# Shaping a minibinder for a DUF3127 domain-containing protein

A phenylalanine on a strand of the target, a DUF3127 domain-containing protein, offers its ring just beside a short polar loop. A helical minibinder of 63 residues lies across this site. Its first helix meets the loop, its third runs over the strands, and its second reaches a neighboring aromatic patch.

Target sequence: MKGTIVAQITQIAETQKIGENNFRVREFLLKTVEEYPNFYKAQVTGEKTDILEDFKPGDVVKMKCNLKGREYQNKELQYDVFMSLNVWTIEHNH

Starting binder: MSIEEKFDLFLRYLNEGRADEARRALASIDRDWMRAVRRGEATPRTIFVYKIASIVEDEIDKQ

Modelled complex:
Amino acid sequence: MKGTIVAQITQIAETQKIGENNFRVREFLLKTVEEYPNFYKAQVTGEKTDILEDFKPGDVVKMKCNLKGREYQNKELQYDVFMSLNVWTIEHNH
Amino acid sequence: MSIEEKFDLFLRYLNEGRADEARRALASIDRDWMRAVRRGEATPRTIFVYKIASIVEDEIDKQ
Repeated sequence: MKGTIVAQITQIAETQKIGENNFRVREFLLKTVEEYPNFYKAQVTGEKTDILEDFKPGDVVKMKCNLKGREYQNKELQYDVFMSLNVWTIEHNH
Repeated sequence: MSIEEKFDLFLRYLNEGRADEARRALASIDRDWMRAVRRGEATPRTIFVYKIASIVEDEIDKQ
């Protein structure tokens, strides 16, 4: 599912690295600006992790996102889904 | 070969434009992750690496 989200950054994690080539991932937390807010965990990958250096907690941002899910079977042979919110563009919303 | 070493291969094949080899590397990562989950041996790191690999494939397919 693809969409646009406007939300306030509440926390930016340290950059994580995968493999010997140090592929970069950076996670961050979001709170929507509304009476009954929603909360999301999102990430950016690769070179986009450098873009987050221009942002800080408290910033209200506009993001193009992809919500991805993957079905899997657990140890009890039950089907479940894990979901992730990937951000591919981020910009200040003022 | 560890899941992180497979991730390195996956990225290399994608960057070199070797789409079939990249898909096979991702499939191998997927099999390792599924096996670990079913055995109760999956770690947070293993789940994270698989998640990121699948996201990276989707982003590159959109370029």

All structures here are computed, so every effect on binding is a prediction rather than a measurement. Each candidate is made from, and compared with, the best design so far, called the template.

1. Arg39Pro is predicted to impair binding. The binder's Arg39, in helix 2, has no steady contact with the target, yet the proline variant cannot be placed reliably. Proline may disturb the helix that positions nearby interface residues. The template keeps arginine.

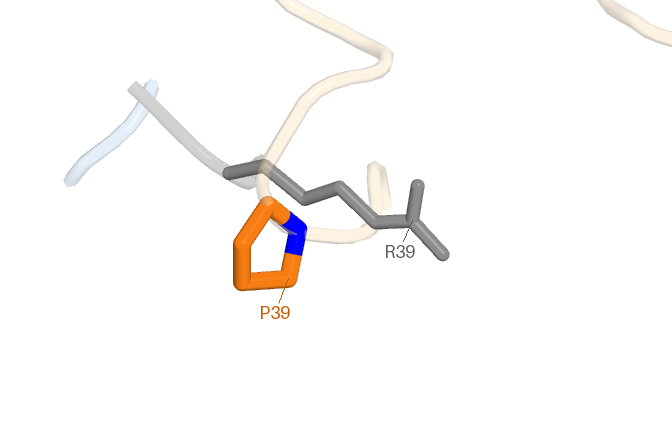
Arg39Pro, with no target residue near enough to draw; close-ups show old side chains in gray, new ones in orange and target residues in blue. These views use one predicted model apiece and draw its polar contacts as dashes; the text goes by what most predictions agree on, which may be fewer bonds.

2. With Val37Asn, predicted binding is essentially unchanged. In helix 2, valine rests against the target's Tyr72, whereas asparagine only grazes Gln73, Asn74 and Lys75. The binder's Asp30 also loses its salt bridge to target Arg70. The contacts do not explain why these losses are tolerated, and the substitution is not kept.

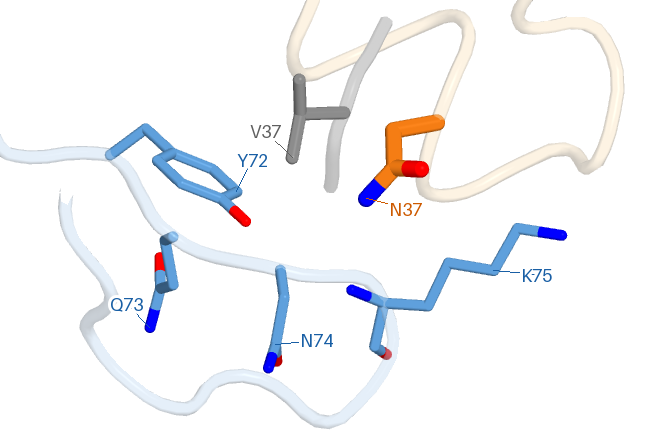
Val37Asn beside target Tyr72, Gln73, Asn74 and Lys75.

3. Arg12Asn is predicted to improve binding. Arginine has no steady partner at this helix 1 position, but asparagine hydrogen bonds to Asn21 in the target's loop. The binder's Asp8 also gains hydrogen bonds to the backbone and side chain of Asn21. A short amide seems to suit this polar network, and the candidate becomes the template.

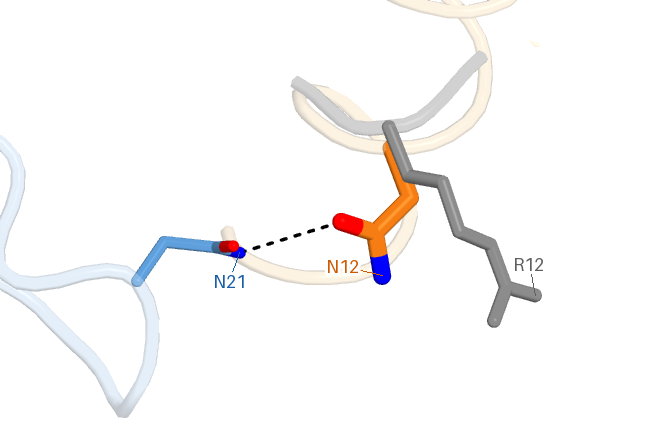
Arg12Asn next to target Asn21.

4. The modelled interaction gets weaker with Phe7Ile. From helix 1, the binder's phenylalanine lies against the target's Ile18 and Phe23, the phenylalanine beside the loop. Isoleucine holds neither, probably because it lacks the ring's reach. Helix 3 picks up contacts, but hydrogen bonds to the target backbone at Lys17 and Gly19 disappear. Phe7 stays.

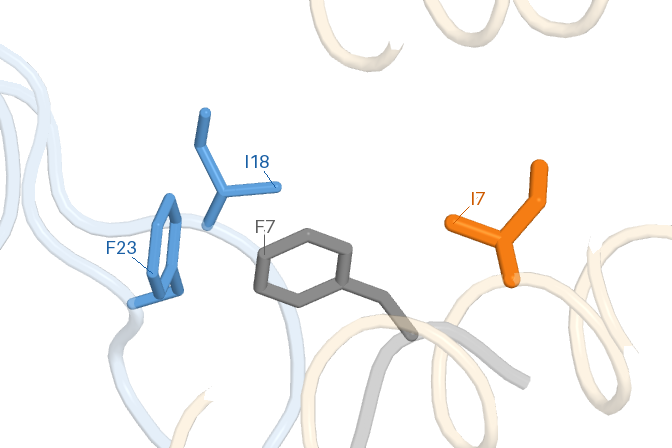
Phe7Ile with target Ile18 and Phe23.

5. Ser54Met is predicted to be harmless, with no clear benefit. This helix 3 position trades a backbone hydrogen bond to the target's Lys68 for packing against its Arg70, while the binder's Val49 loses touch with target Ile18. Gains and losses may cancel, and the template is left as it is.

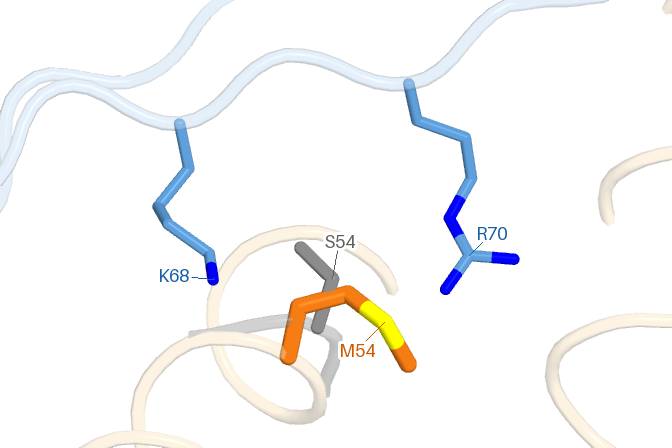
Ser54Met near target Lys68 and Arg70.

6. Val56Leu is predicted to stabilize the complex. Both side chains reach from helix 3 to the target's Phe23, but the longer leucine may fit the ring more snugly. The gain comes despite lost packing between binder Lys62 and target Trp88. Leu56 is carried forward.

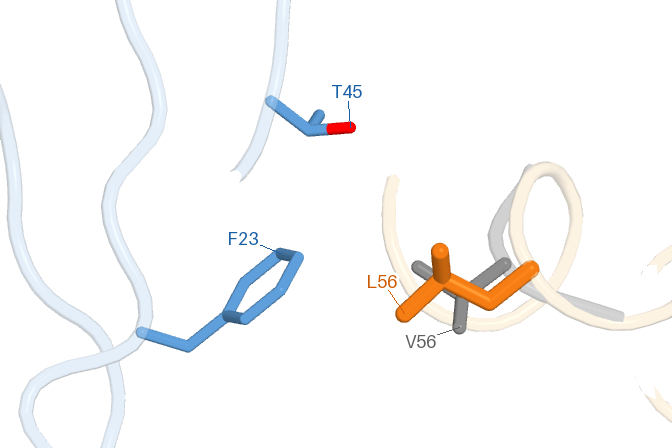
Val56Leu alongside target Phe23 and Thr45.

7. Ile55Lys/Leu56Phe/Glu57Asp sharply reduces predicted binding. In the template's helix 3, Ile55 touches target Gln43 and Asn86, Leu56 meets Phe23, and Glu57 forms salt bridges with Lys68 and Arg70. The variant has no dependable binding arrangement. A buried charge, a crowded ring or a shortened acid could each contribute, and none is kept.

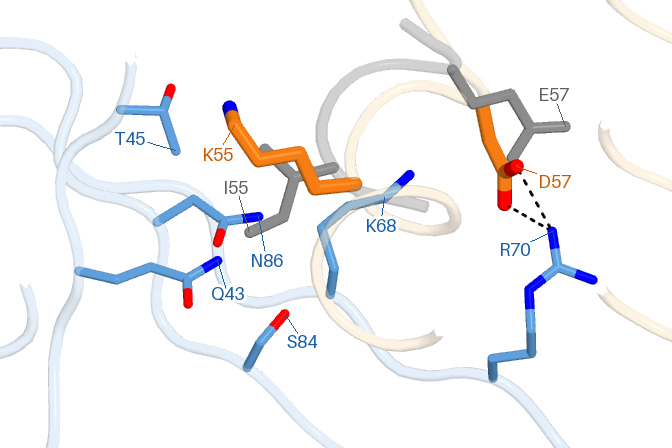
Ile55Lys and Glu57Asp among target Gln43, Thr45, Lys68, Arg70, Ser84 and Asn86.

8. Asp8Asn is predicted to be very harmful. Like aspartate, asparagine in helix 1 lies against the target's Gly19 and Glu20 and bonds to the Glu20 backbone, but the hydrogen bonds to Asn21 vanish. The loop probably favors a carboxylate, which accepts hydrogen bonds through both oxygens. The template retains Asp8.

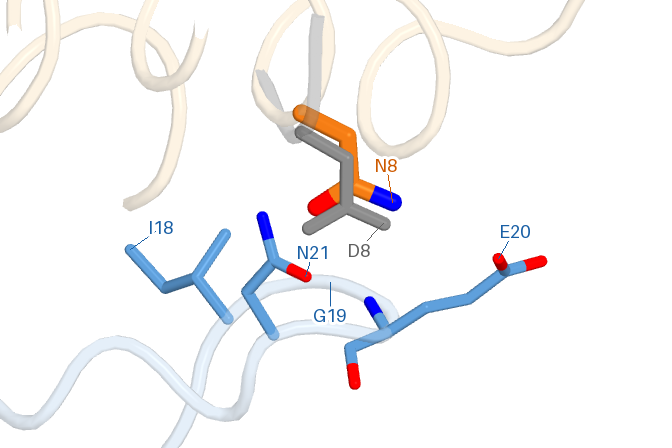
Asp8Asn facing target Ile18, Gly19, Glu20 and Asn21.

9. Phe7His makes the modelled interaction much weaker. Where phenylalanine covers the target's Ile18 and Phe23, histidine leaves the binder's placement uncertain. Its smaller, more polar ring is likely a poor match for this greasy surface, and it is set aside.

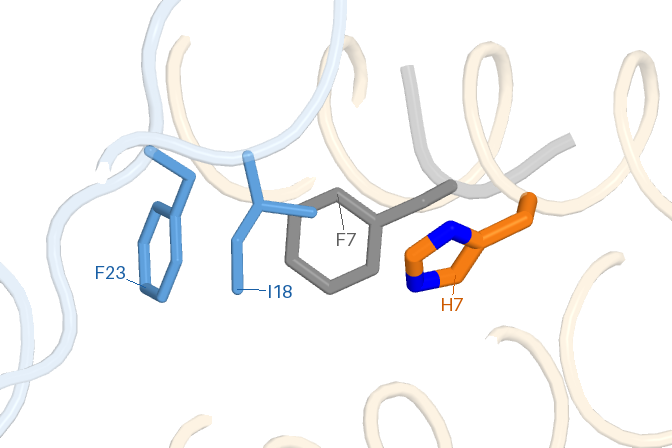
Phe7His beside target Ile18 and Phe23.

10. Phe48Tyr/Tyr50Ile/Ile52Val is predicted to destabilize the complex greatly. These helix 3 positions keep their target packing partners: Gln16, Ile18 and Val25 for position 48, Arg70 and Phe82 for 50, and Ile18, Phe23 and Val25 for 52. However, Tyr50's hydrogen bond to Arg70 goes, and the binder's Asp8 and Leu11 lose their hold on target Asn21. Altered packing may shift helix 1, though no single substitution can be blamed. The template stands.

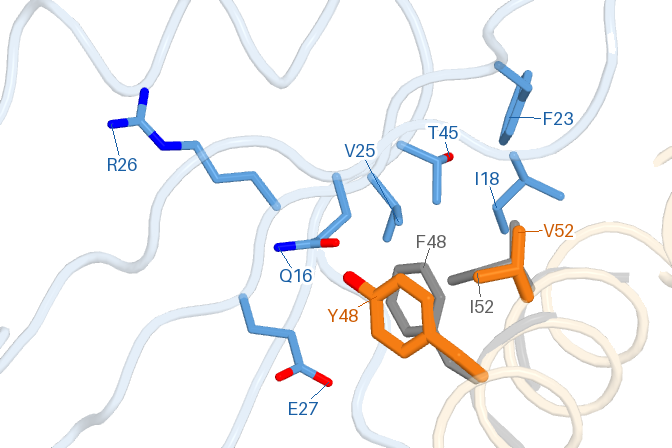
Phe48Tyr and Ile52Val with target residues including Gln16, Ile18, Phe23 and Val25.

11. For Glu4Leu/Asp8Pro/Glu57Asp, predicted binding is greatly reduced. The template's Glu4 and Asp8 hydrogen bond to the target loop, while Glu57 pairs with target Lys68 and Arg70. No trustworthy complex emerges for the variant. Removing the loop's partners and putting proline inside helix 1 are plausible causes, but their effects cannot be separated. The set is dropped.

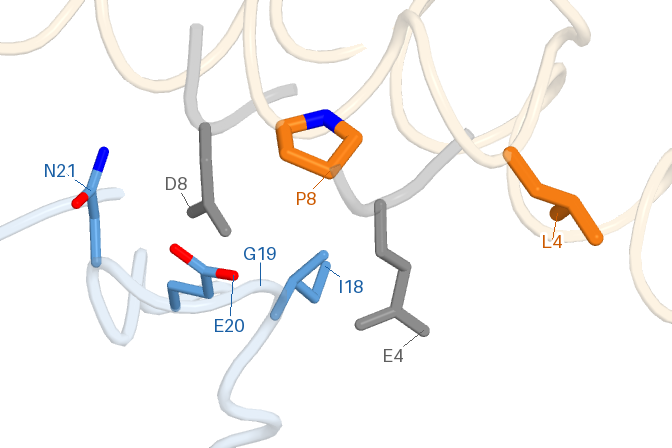
Glu4Leu and Asp8Pro by target Ile18, Gly19, Glu20 and Asn21.

12. Phe7Asp is predicted to impair binding severely. A short, charged group replaces the ring that meets the target's Ile18 and Phe23, and the binder cannot be positioned with confidence. Together with isoleucine and histidine, this suggests that position 7 needs both size and hydrophobicity. Phenylalanine remains.

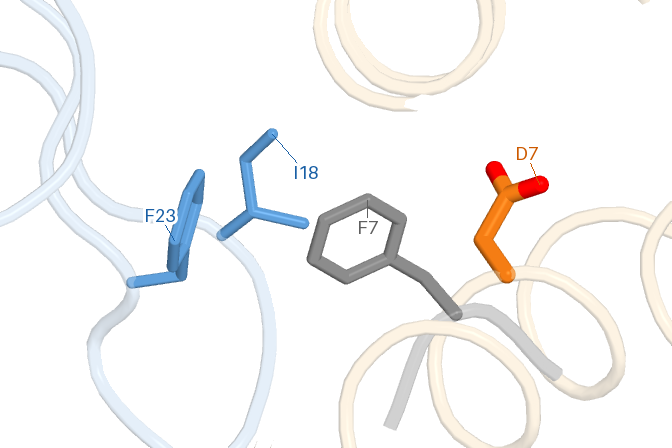
Phe7Asp laid onto the earlier design's pose, with target Ile18 and Phe23.

13. The modelled interaction gets far weaker with Phe48Leu/Tyr50Asp/Ile52Phe. The original helix 3 trio spans the target from Ile18 and Val25 to Arg70 and Phe82, while the variant's contacts are too uncertain to read. Lost aromatic surface or crowding at position 52 might be responsible. None of these substitutions is adopted.

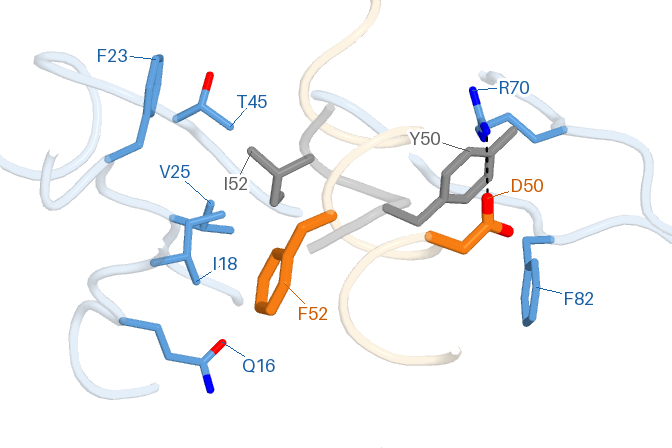
Tyr50Asp and Ile52Phe amid target residues including Ile18, Phe23, Val25, Arg70 and Phe82.

14. Trp33Met is predicted to be helpful. In this template, the helix 2 tryptophan only brushes the target's Tyr72, whereas methionine settles against its Phe82. The binder's Val37 also reaches Phe82, and Glu4 gains packing on target Ile18 and Gly19. The flexible side chain may let the binder seat better, even though its Lys51 gives up contacts with target Glu27, Gln43 and Ser84. Met33 joins the template.

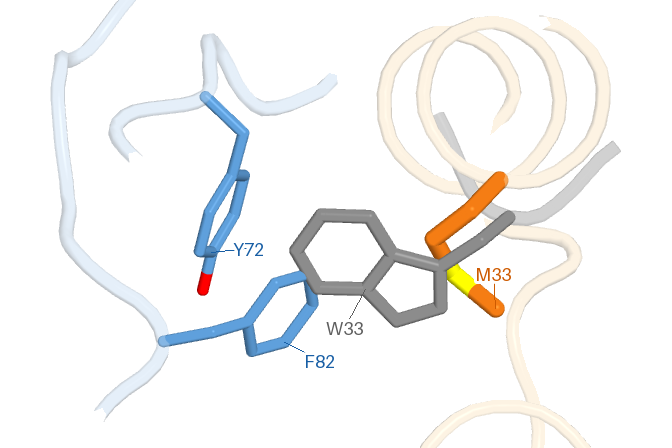
Trp33Met near target Tyr72 and Phe82.

15. Phe48Val is predicted to destabilize the complex substantially. The helix 3 ring covers the target's Gln16, Ile18 and Val25, which valine scarcely reaches, probably leaving a gap. The binder's Glu4 and Met34 also lose packing, and new contacts with target Arg70 apparently do not compensate. Phe48 is retained.

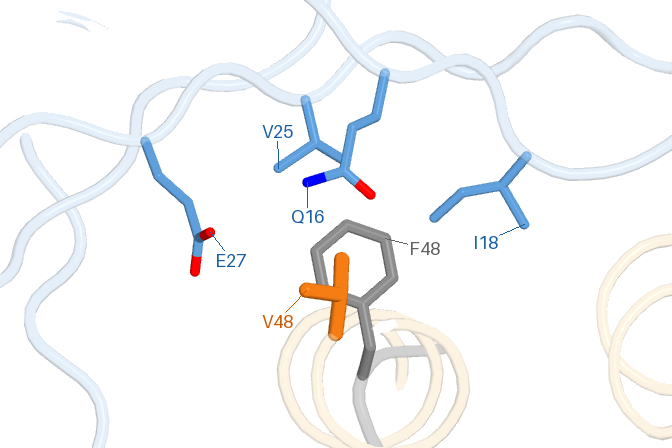
Phe48Val opposite target Gln16, Ile18, Val25 and Glu27.

16. Asp8Gly reduces predicted binding. Aspartate's hydrogen bonds and packing along the target loop give way to a faint touch on Asn21, again suggesting that the carboxylate matters. The contacts do not explain why glycine costs less than asparagine does on an earlier template. Asp8 stays.

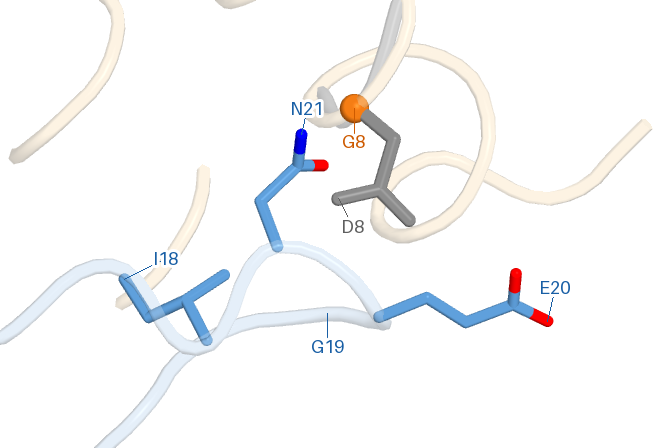
Asp8Gly with target Ile18, Gly19, Glu20 and Asn21.

17. With Ser54Met/Ile55Val/Ile60Leu, the modelled interaction gets stronger. In helix 3, position 54 exchanges its backbone hydrogen bond to target Lys68 for packing on Lys68 and Gly69. Position 55 keeps target Asn86 but swaps Gln43 and Ser84 for Lys68, and position 60 has no steady contact either way. The binder's Lys51 regains target Ser84. Since Ser54Met alone is neutral on an earlier template, the benefit may depend on its companions or the changed background. All three are carried forward.

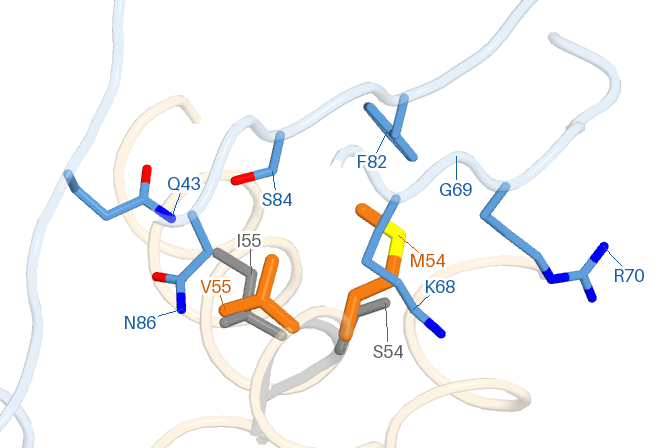
Ser54Met and Ile55Val among target residues including Gln43, Lys68, Gly69, Ser84 and Asn86.

18. Met33Trp is predicted to be strongly harmful. Methionine touches the target's Phe82, while tryptophan touches both Tyr72 and Phe82, and salt bridges to target Glu27 and Arg70 return. Yet the binder's Glu4 loses packing on target Ile18 and Gly19, and its Met34 loses Arg70. As candidate 14 suggests, bulk here may compromise how the rest of the binder sits. The template keeps methionine.

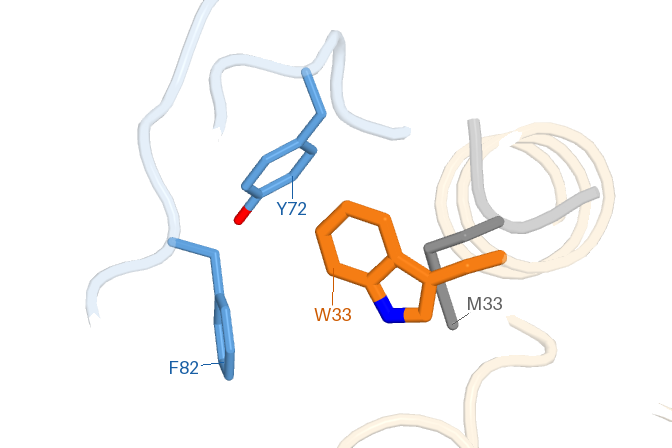
Met33Trp beside target Tyr72 and Phe82.

The best design overall is candidate 17, which carries Arg12Asn/Trp33Met/Ser54Met/Ile55Val/Val56Leu/Ile60Leu. Its predicted binding is greatly improved over the start, and its interface is modelled with confidence.

Final binder: MSIEEKFDLFLNYLNEGRADEARRALASIDRDMMRAVRRGEATPRTIFVYKIAMVLEDELDKQ

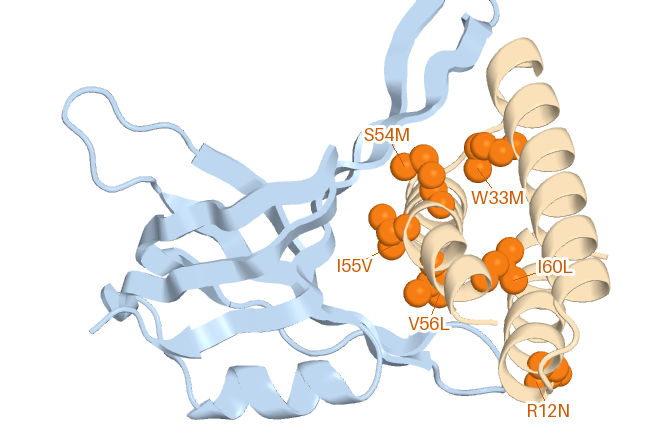
The final complex, with the target in pale blue, the binder in pale orange and side chains that differ from the start as orange spheres.

Against this target, the predictions favor hydrophobic cover for Ile18, Phe23 and Val25, supplied by the binder's large rings at Phe7 and Phe48 and aliphatic chains at Ile52 and Leu56. At the target loop around Asn21, they favor short hydrogen bonding partners: a carboxylate at binder position 8 and an amide at 12. Near target Phe82, methionine is preferred to tryptophan at binder position 33. The best model also packs the binder's Tyr50, Met54 and Val55 around target Lys68 and Arg70 and pairs those charges with Asp30, Glu57 and Asp58, though these individual contributions are less certain.

The predictions argue against shrinking either phenylalanine, making position 7 polar, removing the acid at 8 or placing proline in the helices. They also caution against judging a substitution by added salt bridges alone, since these can come with lost packing elsewhere.